# Reshaping a nanobody against a phage tail protein

The starting design was a 118-residue nanobody modelled against a phage tail protein, or possibly one domain of it.

Target sequence: MTPASYVRSILVNKISQLPNLSAEHIHAFFVGNDLTNTDPILVITELPDYSQDYGNSRPVSVKKQVQIEFYYPKDYQEDMSAIEQAVKDLLLANDLYCNSDAGHVLTPDTQNIENTLKFIYTKEEI

Starting nanobody: QVKLEESGGGLVQAGGSLRLSCAASGRTSSIKFMGWFRQTPGKERELVAAINLRVGVTHYADSVKGRFTISRDNAKSTVYLQMNSLKPEDTAVYYCAAFSPSDFRVYWGPGTQVTVSS

Predicted complex (target, then binder):
Amino acid sequence: MTPASYVRSILVNKISQLPNLSAEHIHAFFVGNDLTNTDPILVITELPDYSQDYGNSRPVSVKKQVQIEFYYPKDYQEDMSAIEQAVKDLLLANDLYCNSDAGHVLTPDTQNIENTLKFIYTKEEI
Amino acid sequence: QVKLEESGGGLVQAGGSLRLSCAASGRTSSIKFMGWFRQTPGKERELVAAINLRVGVTHYADSVKGRFTISRDNAKSTVYLQMNSLKPEDTAVYYCAAFSPSDFRVYWGPGTQVTVSS
Repeated sequence: MTPASYVRSILVNKISQLPNLSAEHIHAFFVGNDLTNTDPILVITELPDYSQDYGNSRPVSVKKQVQIEFYYPKDYQEDMSAIEQAVKDLLLANDLYCNSDAGHVLTPDTQNIENTLKFIYTKEEI
Repeated sequence: QVKLEESGGGLVQAGGSLRLSCAASGRTSSIKFMGWFRQTPGKERELVAAINLRVGVTHYADSVKGRFTISRDNAKSTVYLQMNSLKPEDTAVYYCAAFSPSDFRVYWGPGTQVTVSS
């Protein structure tokens, strides 16, 4: 399972613990067929491995990195920080650690808000 | 506010190659993701390849890994799909898609037919 799909599966499996999110608006890799105008859209992207140096020419474990981009519809009225904190808390319970929070940024034309969180976790190699 | 147009489709024999292009026009700086989908009659569109333009990371469906490559031309707001080792199962209409967070919208091209004969 790719890192992005793995993270999506954690969120979707516990979707009832995530305020204002639903599984059909959480995407791995690309948004595709999402027609919502009212719900946050999350896009999970696999990033290059956080630590990928070869000790002794053999990988024994790898720090995987993913990012989650939160895209909020225009004039979104719910508590975005509460949504993002619930995601951080759930992923922490699964040993994924938030190591970057970009903060809320407004789009220049439409005033939509976005945020980007980055997470790391350890995957053991065989 | 964004317009997408595909080109490069056509008829090709199995084992052959095609290169699809998707040119974006309009407010192209608002696009954060681009991708290729395909659709056969009676089925839903399926993701073939995607690129996150912010970080440059690509993704491929399992059925095309190792055969297809998505790439971008930063200067022209254009993405490409290089399709190698084509199979009859790759026959479909191929659609370019782009996600604009500022428009909160996915834009679609009109599609281009790819037909792979055995």

Numbering runs sequentially along each chain, without an antibody scheme. Nothing was measured in the lab: the structures were modelled, and each effect was judged from the predicted interface.

All three binding loops reached the target. CDR1 made salt bridges to target Asp109 and Glu114 and laid Phe33 against the strands carrying Val43, Glu69 and Tyr71. CDR2 sat around target Thr45 and Glu69, while CDR3 stretched from target Val31 across Ile41 and Tyr71 to Thr110. The binder's framework residue Phe37 rested on target Phe30.

Each design was compared with its parent, the best design up to that point.

## H59K

Binder His59, in CDR2, lay against target Phe29. With lysine there, predicted affinity decreased sharply. Lys59 found no steady partner, and binder Asn52 lost its hydrogen bond to target Glu69. A flat ring probably suited the phenylalanine better than a flexible, charged chain.

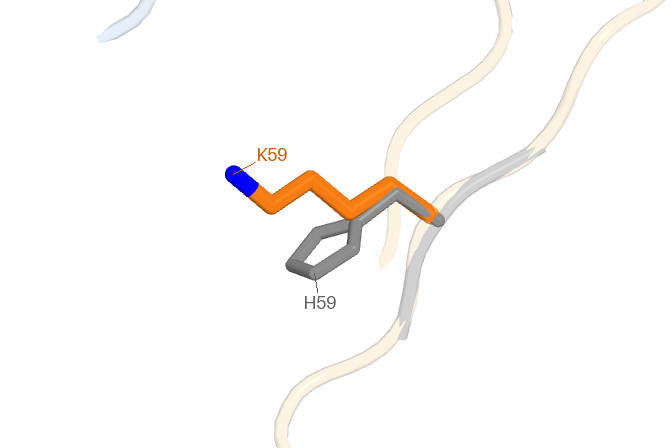
H59K with the old binder laid onto the new pose, the old side chain gray and the new orange; target residues, blue in these close-ups, are too distant to be drawn here. Dashes in these pictures mark polar contacts in a single prediction; the text counts only contacts that most of the models share.

## G35M

Binder Gly35, in CDR1, only grazed target Phe30. The methionine design came out ahead in the prediction and became the parent. Met35 packed against target Phe30 and Val31, although binder Ala97 lost touch with Phe30. The nonpolar side chain likely filled space that glycine had left empty.

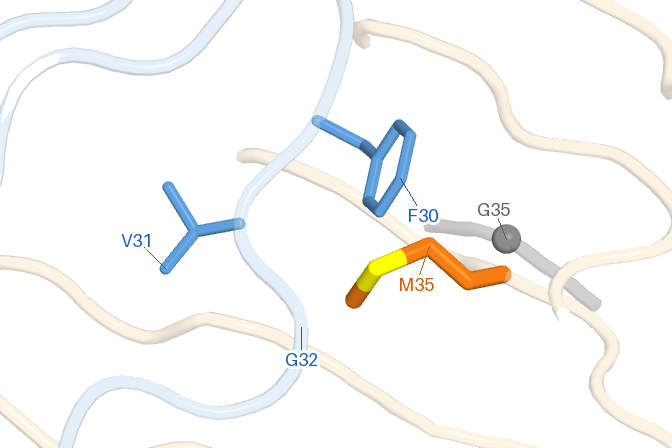
G35M with target Phe30, Val31 and Gly32.

## F99M

In CDR3, binder Phe99 spanned target Val31, Ile41 and Tyr71. Methionine brought a large predicted loss. Met99 kept only Val31, and contacts loosened in the framework and CDR2. Being hydrophobic was apparently insufficient without the breadth of a ring.

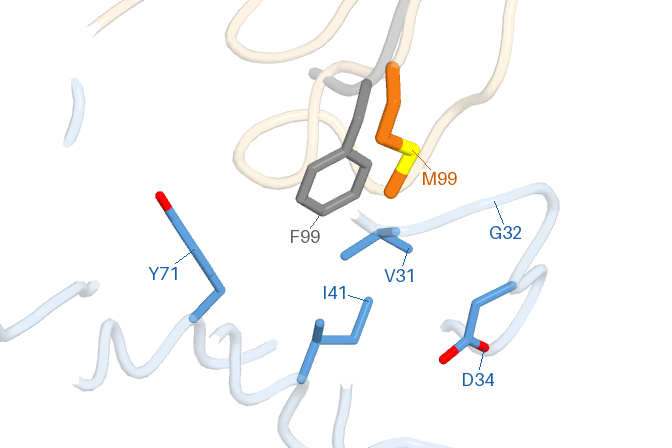
F99M with target Val31, Gly32, Asp34, Ile41 and Tyr71.

## R27Y+S102K

Binder Arg27, in CDR1, formed a salt bridge with target Asp109. Binder Ser102, in CDR3, touched target Thr107 and Thr110, hydrogen-bonding to the latter through the backbone. This design fell far behind in the prediction. Tyr27 offered Asp109 a hydrogen bond instead, and Lys102 merely rested on Thr110. Either the lost charge pair or the lost backbone bond could have been responsible.

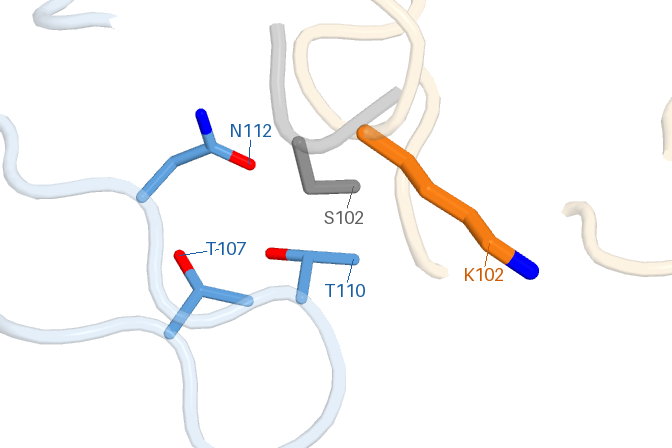
S102K with target Thr107, Thr110 and Asn112.

## M35G+F99V

Binder Met35 covered target Phe30 and Val31, and binder Phe99 covered Val31, Ile41 and Tyr71. Shrinking both produced a steep predicted loss. No reliable pose emerged, so new contacts could not be read. Both replacements removed bulk beside target Val31, plausibly hollowing out the interface.

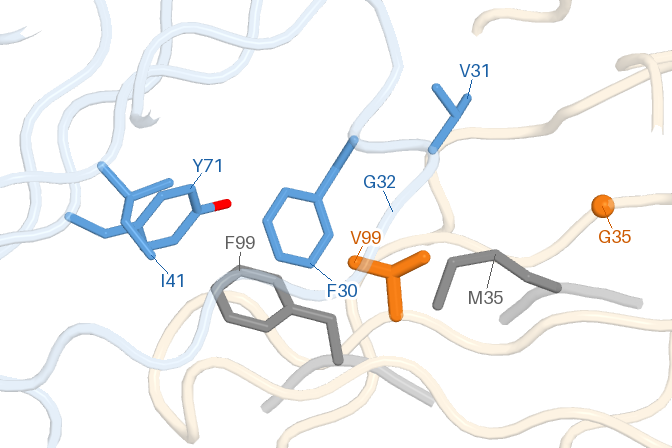
M35G+F99V with target Phe30, Val31, Gly32, Ile41 and Tyr71.

## F99A

Here alanine alone replaced the binder ring that bridged target Val31, Ile41 and Tyr71. Predicted affinity dropped a long way. Ala99 reached only Val31, and binder Asn52 again let go of target Glu69. A methyl group was presumably too short to span the patch.

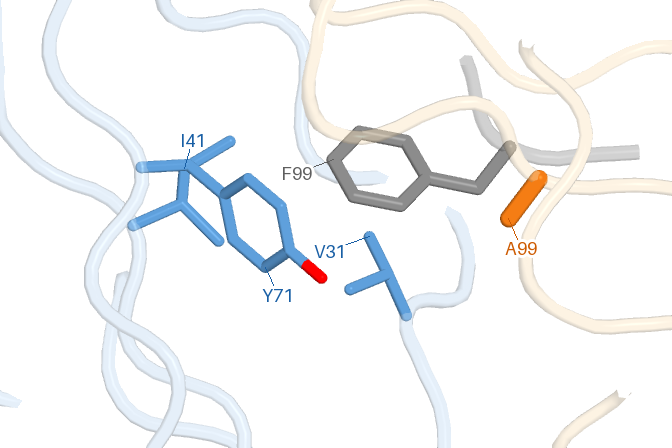
F99A with target Val31, Ile41 and Tyr71.

## F99I

Isoleucine was also tried in place of binder Phe99, against the same three target residues. The predicted loss was large. The pose shifted, with Ile99 just brushing target Val31, Gly32 and Leu35, and binder Asp103 sitting near the like-charged target Asp109. Short, long and branched aliphatic side chains had now all missed Ile41 and Tyr71, suggesting that the ring's shape mattered.

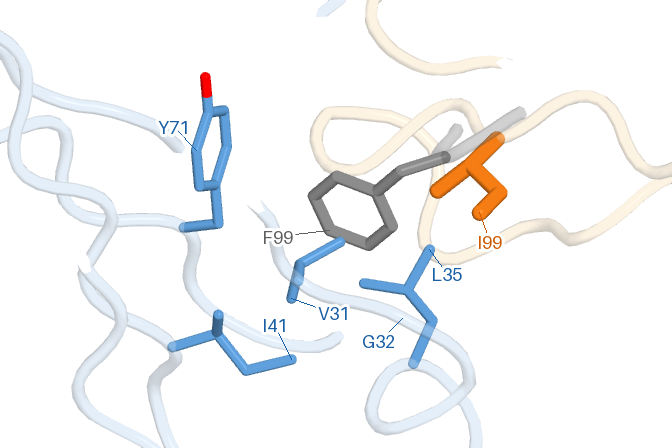
F99I with target Val31, Gly32, Leu35, Ile41 and Tyr71.

## S102A+F104I

Binder Ser102 sat against target Thr107 and Thr110, while Phe104, also in CDR3, nestled among target Thr36, Ile41, Tyr71, Tyr72 and Pro73. The pair came out far behind in the prediction, with no dependable pose. Losing the well-surrounded ring was a plausible cause, but the two replacements could not be separated.

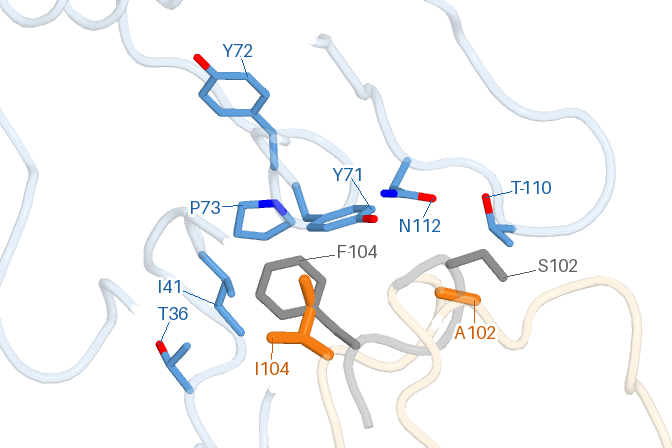
S102A+F104I with target Thr36, Ile41, Tyr71, Tyr72, Pro73, Thr110 and Asn112.

## F33W

In this parent, binder Phe33 in CDR1 packed against target Val43 and Tyr71. Tryptophan decreased predicted affinity greatly. The binder could not be placed with confidence, so contacts offered no explanation, though the larger ring may have fitted poorly.

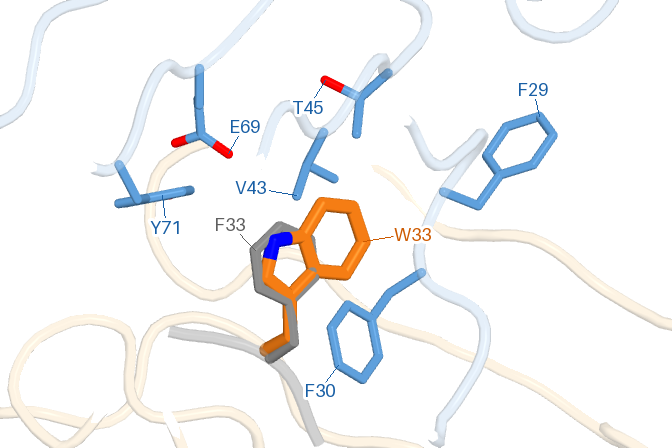
F33W with target Phe29, Phe30, Val43, Thr45, Glu69 and Tyr71.

## V57P

Binder Val57, in CDR2, leaned on target Thr45. Proline put the design far behind its parent in the prediction. Pro57 left Thr45 and hardly reached target Glu46. Proline also restricts the backbone and lacks an amide hydrogen, which may have disturbed the loop.

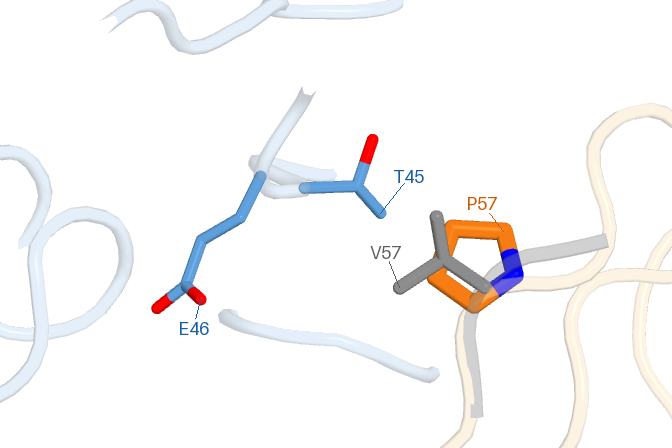
V57P with target Thr45 and Glu46.

## R54A+S102D

Binder Arg54, in CDR2, made salt bridges with target Glu69 and Glu114 and a hydrogen bond to Thr116. Binder Ser102 touched target Thr107 and Thr110. Together the replacements gave a predicted gain, and this design became the parent.

Ala54 had no lasting contact, but Asp102 settled against target residues 107 to 110. It hydrogen-bonded to Thr107, Thr110 and the backbone of Asp109 and Thr110, while its own backbone bonded to Thr110 and Asn112. Binder Lys32 also paired with target Glu114. A short carboxylate accepts hydrogen bonds well from hydroxyls and backbone amides, which may have outweighed the nearby charge of Asp109. Neither replacement was tested alone, so the credit belonged to the pair.

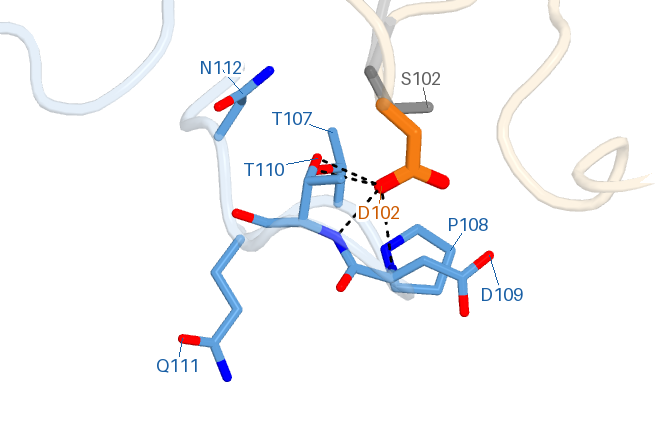
S102D with target Thr107, Pro108, Asp109, Thr110, Gln111 and Asn112.

## K32R+D102S

Binder Lys32, in CDR1, paired with target Glu114, and binder Asp102 held the loop around target Thr110. Predicted affinity decreased with this combination. Arg32 reached target Glu69, Glu114 and Tyr71, whereas Ser102 kept just a backbone bond to Thr110. The lost aspartate network may have outweighed the added contacts, although arginine could itself have carried a cost.

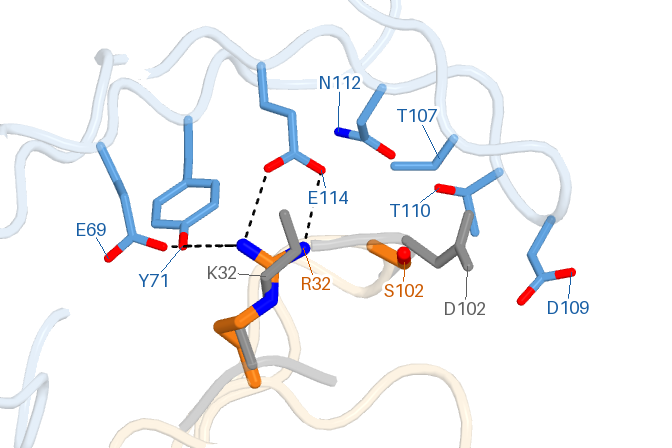
K32R+D102S with target Glu69, Tyr71, Thr107, Asp109, Thr110, Asn112 and Glu114.

## S29Y

Binder Ser29, in CDR1, skimmed target Pro108 and Asp109. Tyrosine left predicted affinity essentially unchanged, and the parent was retained. Tyr29 packed against both residues and hydrogen-bonded to Asp109, while binder Phe37 lost contact with target Gly32. The contacts did not clearly explain why the added packing made no difference.

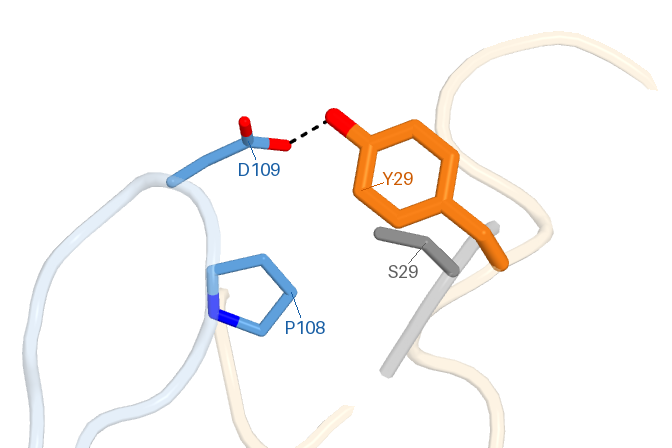
S29Y with target Pro108 and Asp109.

## F104W

Binder Phe104 was surrounded by target Thr36, Asn37, Ile41, Tyr71, Tyr72 and Pro73. A large predicted loss followed its replacement with tryptophan. Trp104 kept the last four and hydrogen-bonded to the Thr36 backbone, but lost the packing against Thr36 and Asn37. Binder Phe99 also came off target Ile41, suggesting that the bigger ring unsettled its neighbors.

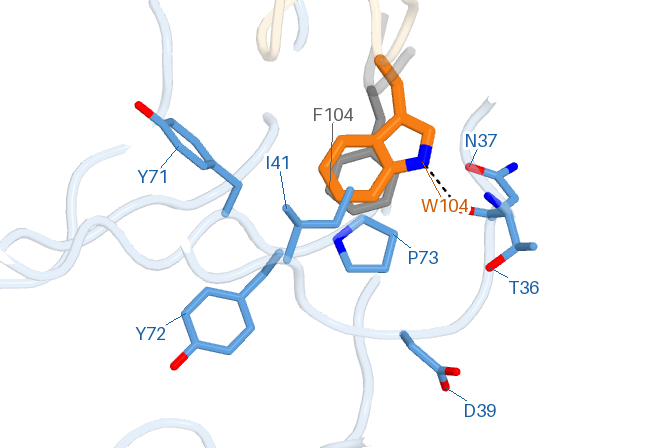
F104W with target Thr36, Asn37, Asp39, Ile41, Tyr71, Tyr72 and Pro73.

## D102L

Binder Asp102 hydrogen-bonded to target Thr107, Asp109, Thr110 and Asn112. With leucine, the design came out far behind in the prediction. Leu102 only lay against Thr110, and CDR1 lost packing on target Pro108 and Asp109. Leucine resembles aspartate in outline but its side chain cannot hydrogen-bond, so this single replacement pointed to the value of the polar network.

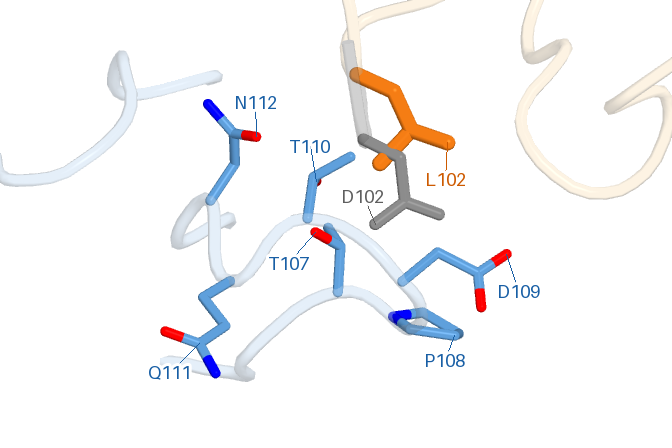
D102L with target Thr107, Pro108, Asp109, Thr110, Gln111 and Asn112.

## F33E+F104P

Binder Phe33 lay on target Val43, Glu69 and Tyr71, and binder Phe104 occupied the site between target Thr36 and Pro73. Replacing both rings cut predicted affinity heavily. The pose moved: Glu33 hydrogen-bonded to the backbone of target Val31 and Gly32, Pro104 scarcely met target Asn37, and binder Met35 left target Phe30 and Val31. Either replacement could have dislodged the binder.

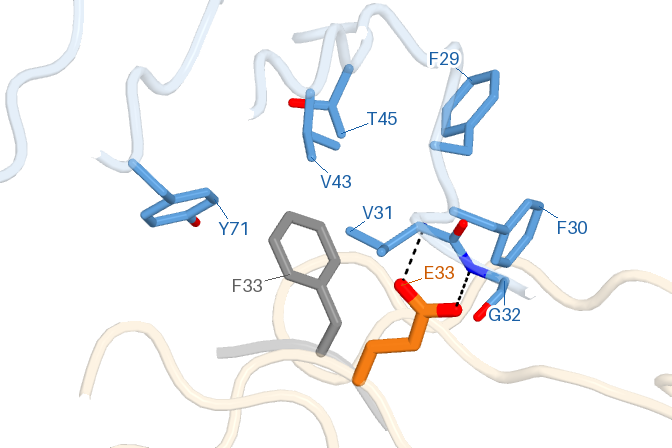
F33E with target Phe29, Phe30, Val31, Gly32, Val43, Thr45 and Tyr71.

## F33W with Ala54 and Asp102

Tryptophan was tried at binder position 33 in the newer parent, where phenylalanine touched target Val43, Glu69 and Tyr71. Again the predicted loss was large. This time a pose emerged, with Trp33 against target Phe29, Val43, Thr45 and Glu69, hydrogen-bonded to the last but away from Tyr71. Binder Val55 and Val57 lost their packing on target Leu47 and Thr45, so the extra bulk may have displaced CDR2.

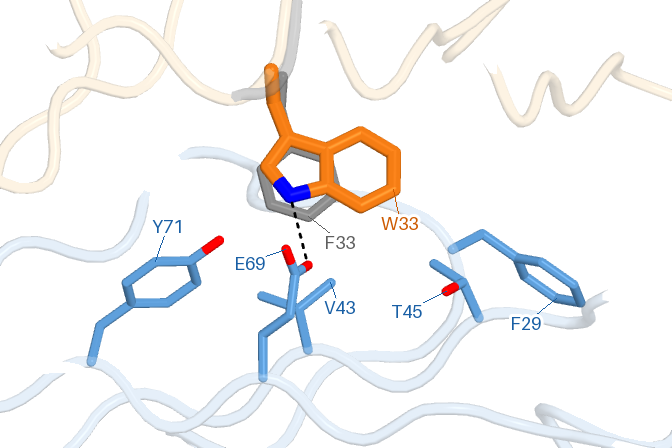
F33W with target Phe29, Val43, Thr45, Glu69 and Tyr71.

## F33W+F104L

This design replaced the binder's Phe33 and Phe104, which both touched target Tyr71 and also lay against Val43 and Ile41, respectively. It came out far behind in the prediction. Trp33 packed against target Phe29, Phe30 and Val43, while Leu104 lost target Thr36 and Asn37. Since F33W alone had caused a large predicted loss, leucine's share remained unknown.

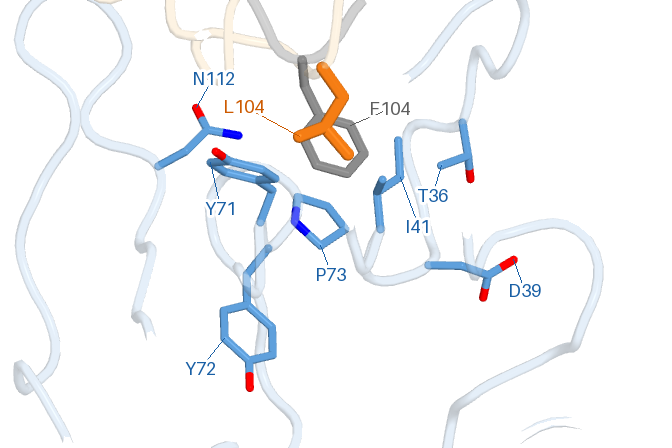
F104L with target Thr36, Asp39, Ile41, Tyr71, Tyr72, Pro73 and Asn112.

## The final design

The best design carried G35M+R54A+S102D. It came out far ahead of the start in the prediction, with a confidently modelled interface.

Final nanobody: QVKLEESGGGLVQAGGSLRLSCAASGRTSSIKFMMWFRQTPGKERELVAAINLAVGVTHYADSVKGRFTISRDNAKSTVYLQMNSLKPEDTAVYYCAAFSPDDFRVYWGPGTQVTVSS

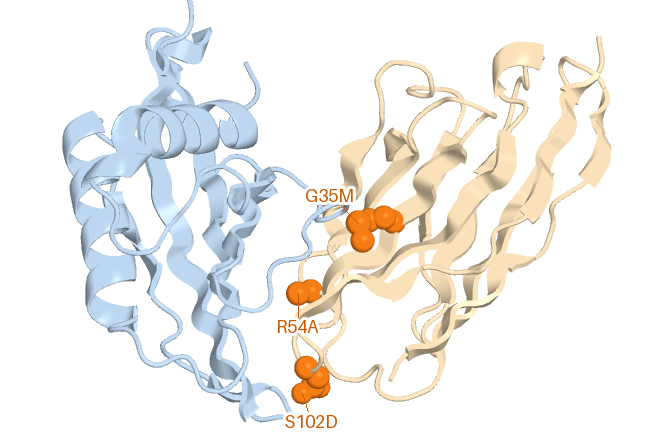
The whole final complex, with the target pale blue, the binder pale orange and the side chains that differ from the start as orange spheres.

## What this target wants from a binder

The predictions favored a closely fitted hydrophobic center, with binder phenylalanines at 33, 99 and 104 gathered around target Tyr71 and covering Val43 and Ile41. They disfavored aliphatic side chains at 99 and tryptophan at 33 or 104. Beside these rings, they preferred methionine to glycine at binder position 35, against target Phe30 and Val31.

At the target's Thr107 to Asn112 stretch, the predictions favored a short hydrogen-bond acceptor, binder Asp102, over leucine, despite the neighboring target Asp109. Binder Arg54's salt bridges were dispensable, at least alongside Asp102.

In CDR2, they favored keeping binder His59 against target Phe29 and binder Val57 against target Thr45, avoiding lysine and proline, respectively. Binder Arg27 and Lys32 remained beside target Asp109 and Glu114, but neither was tested alone. Tyrosine at binder position 29 was tolerated without a predicted gain: added contacts alone did not guarantee higher predicted affinity.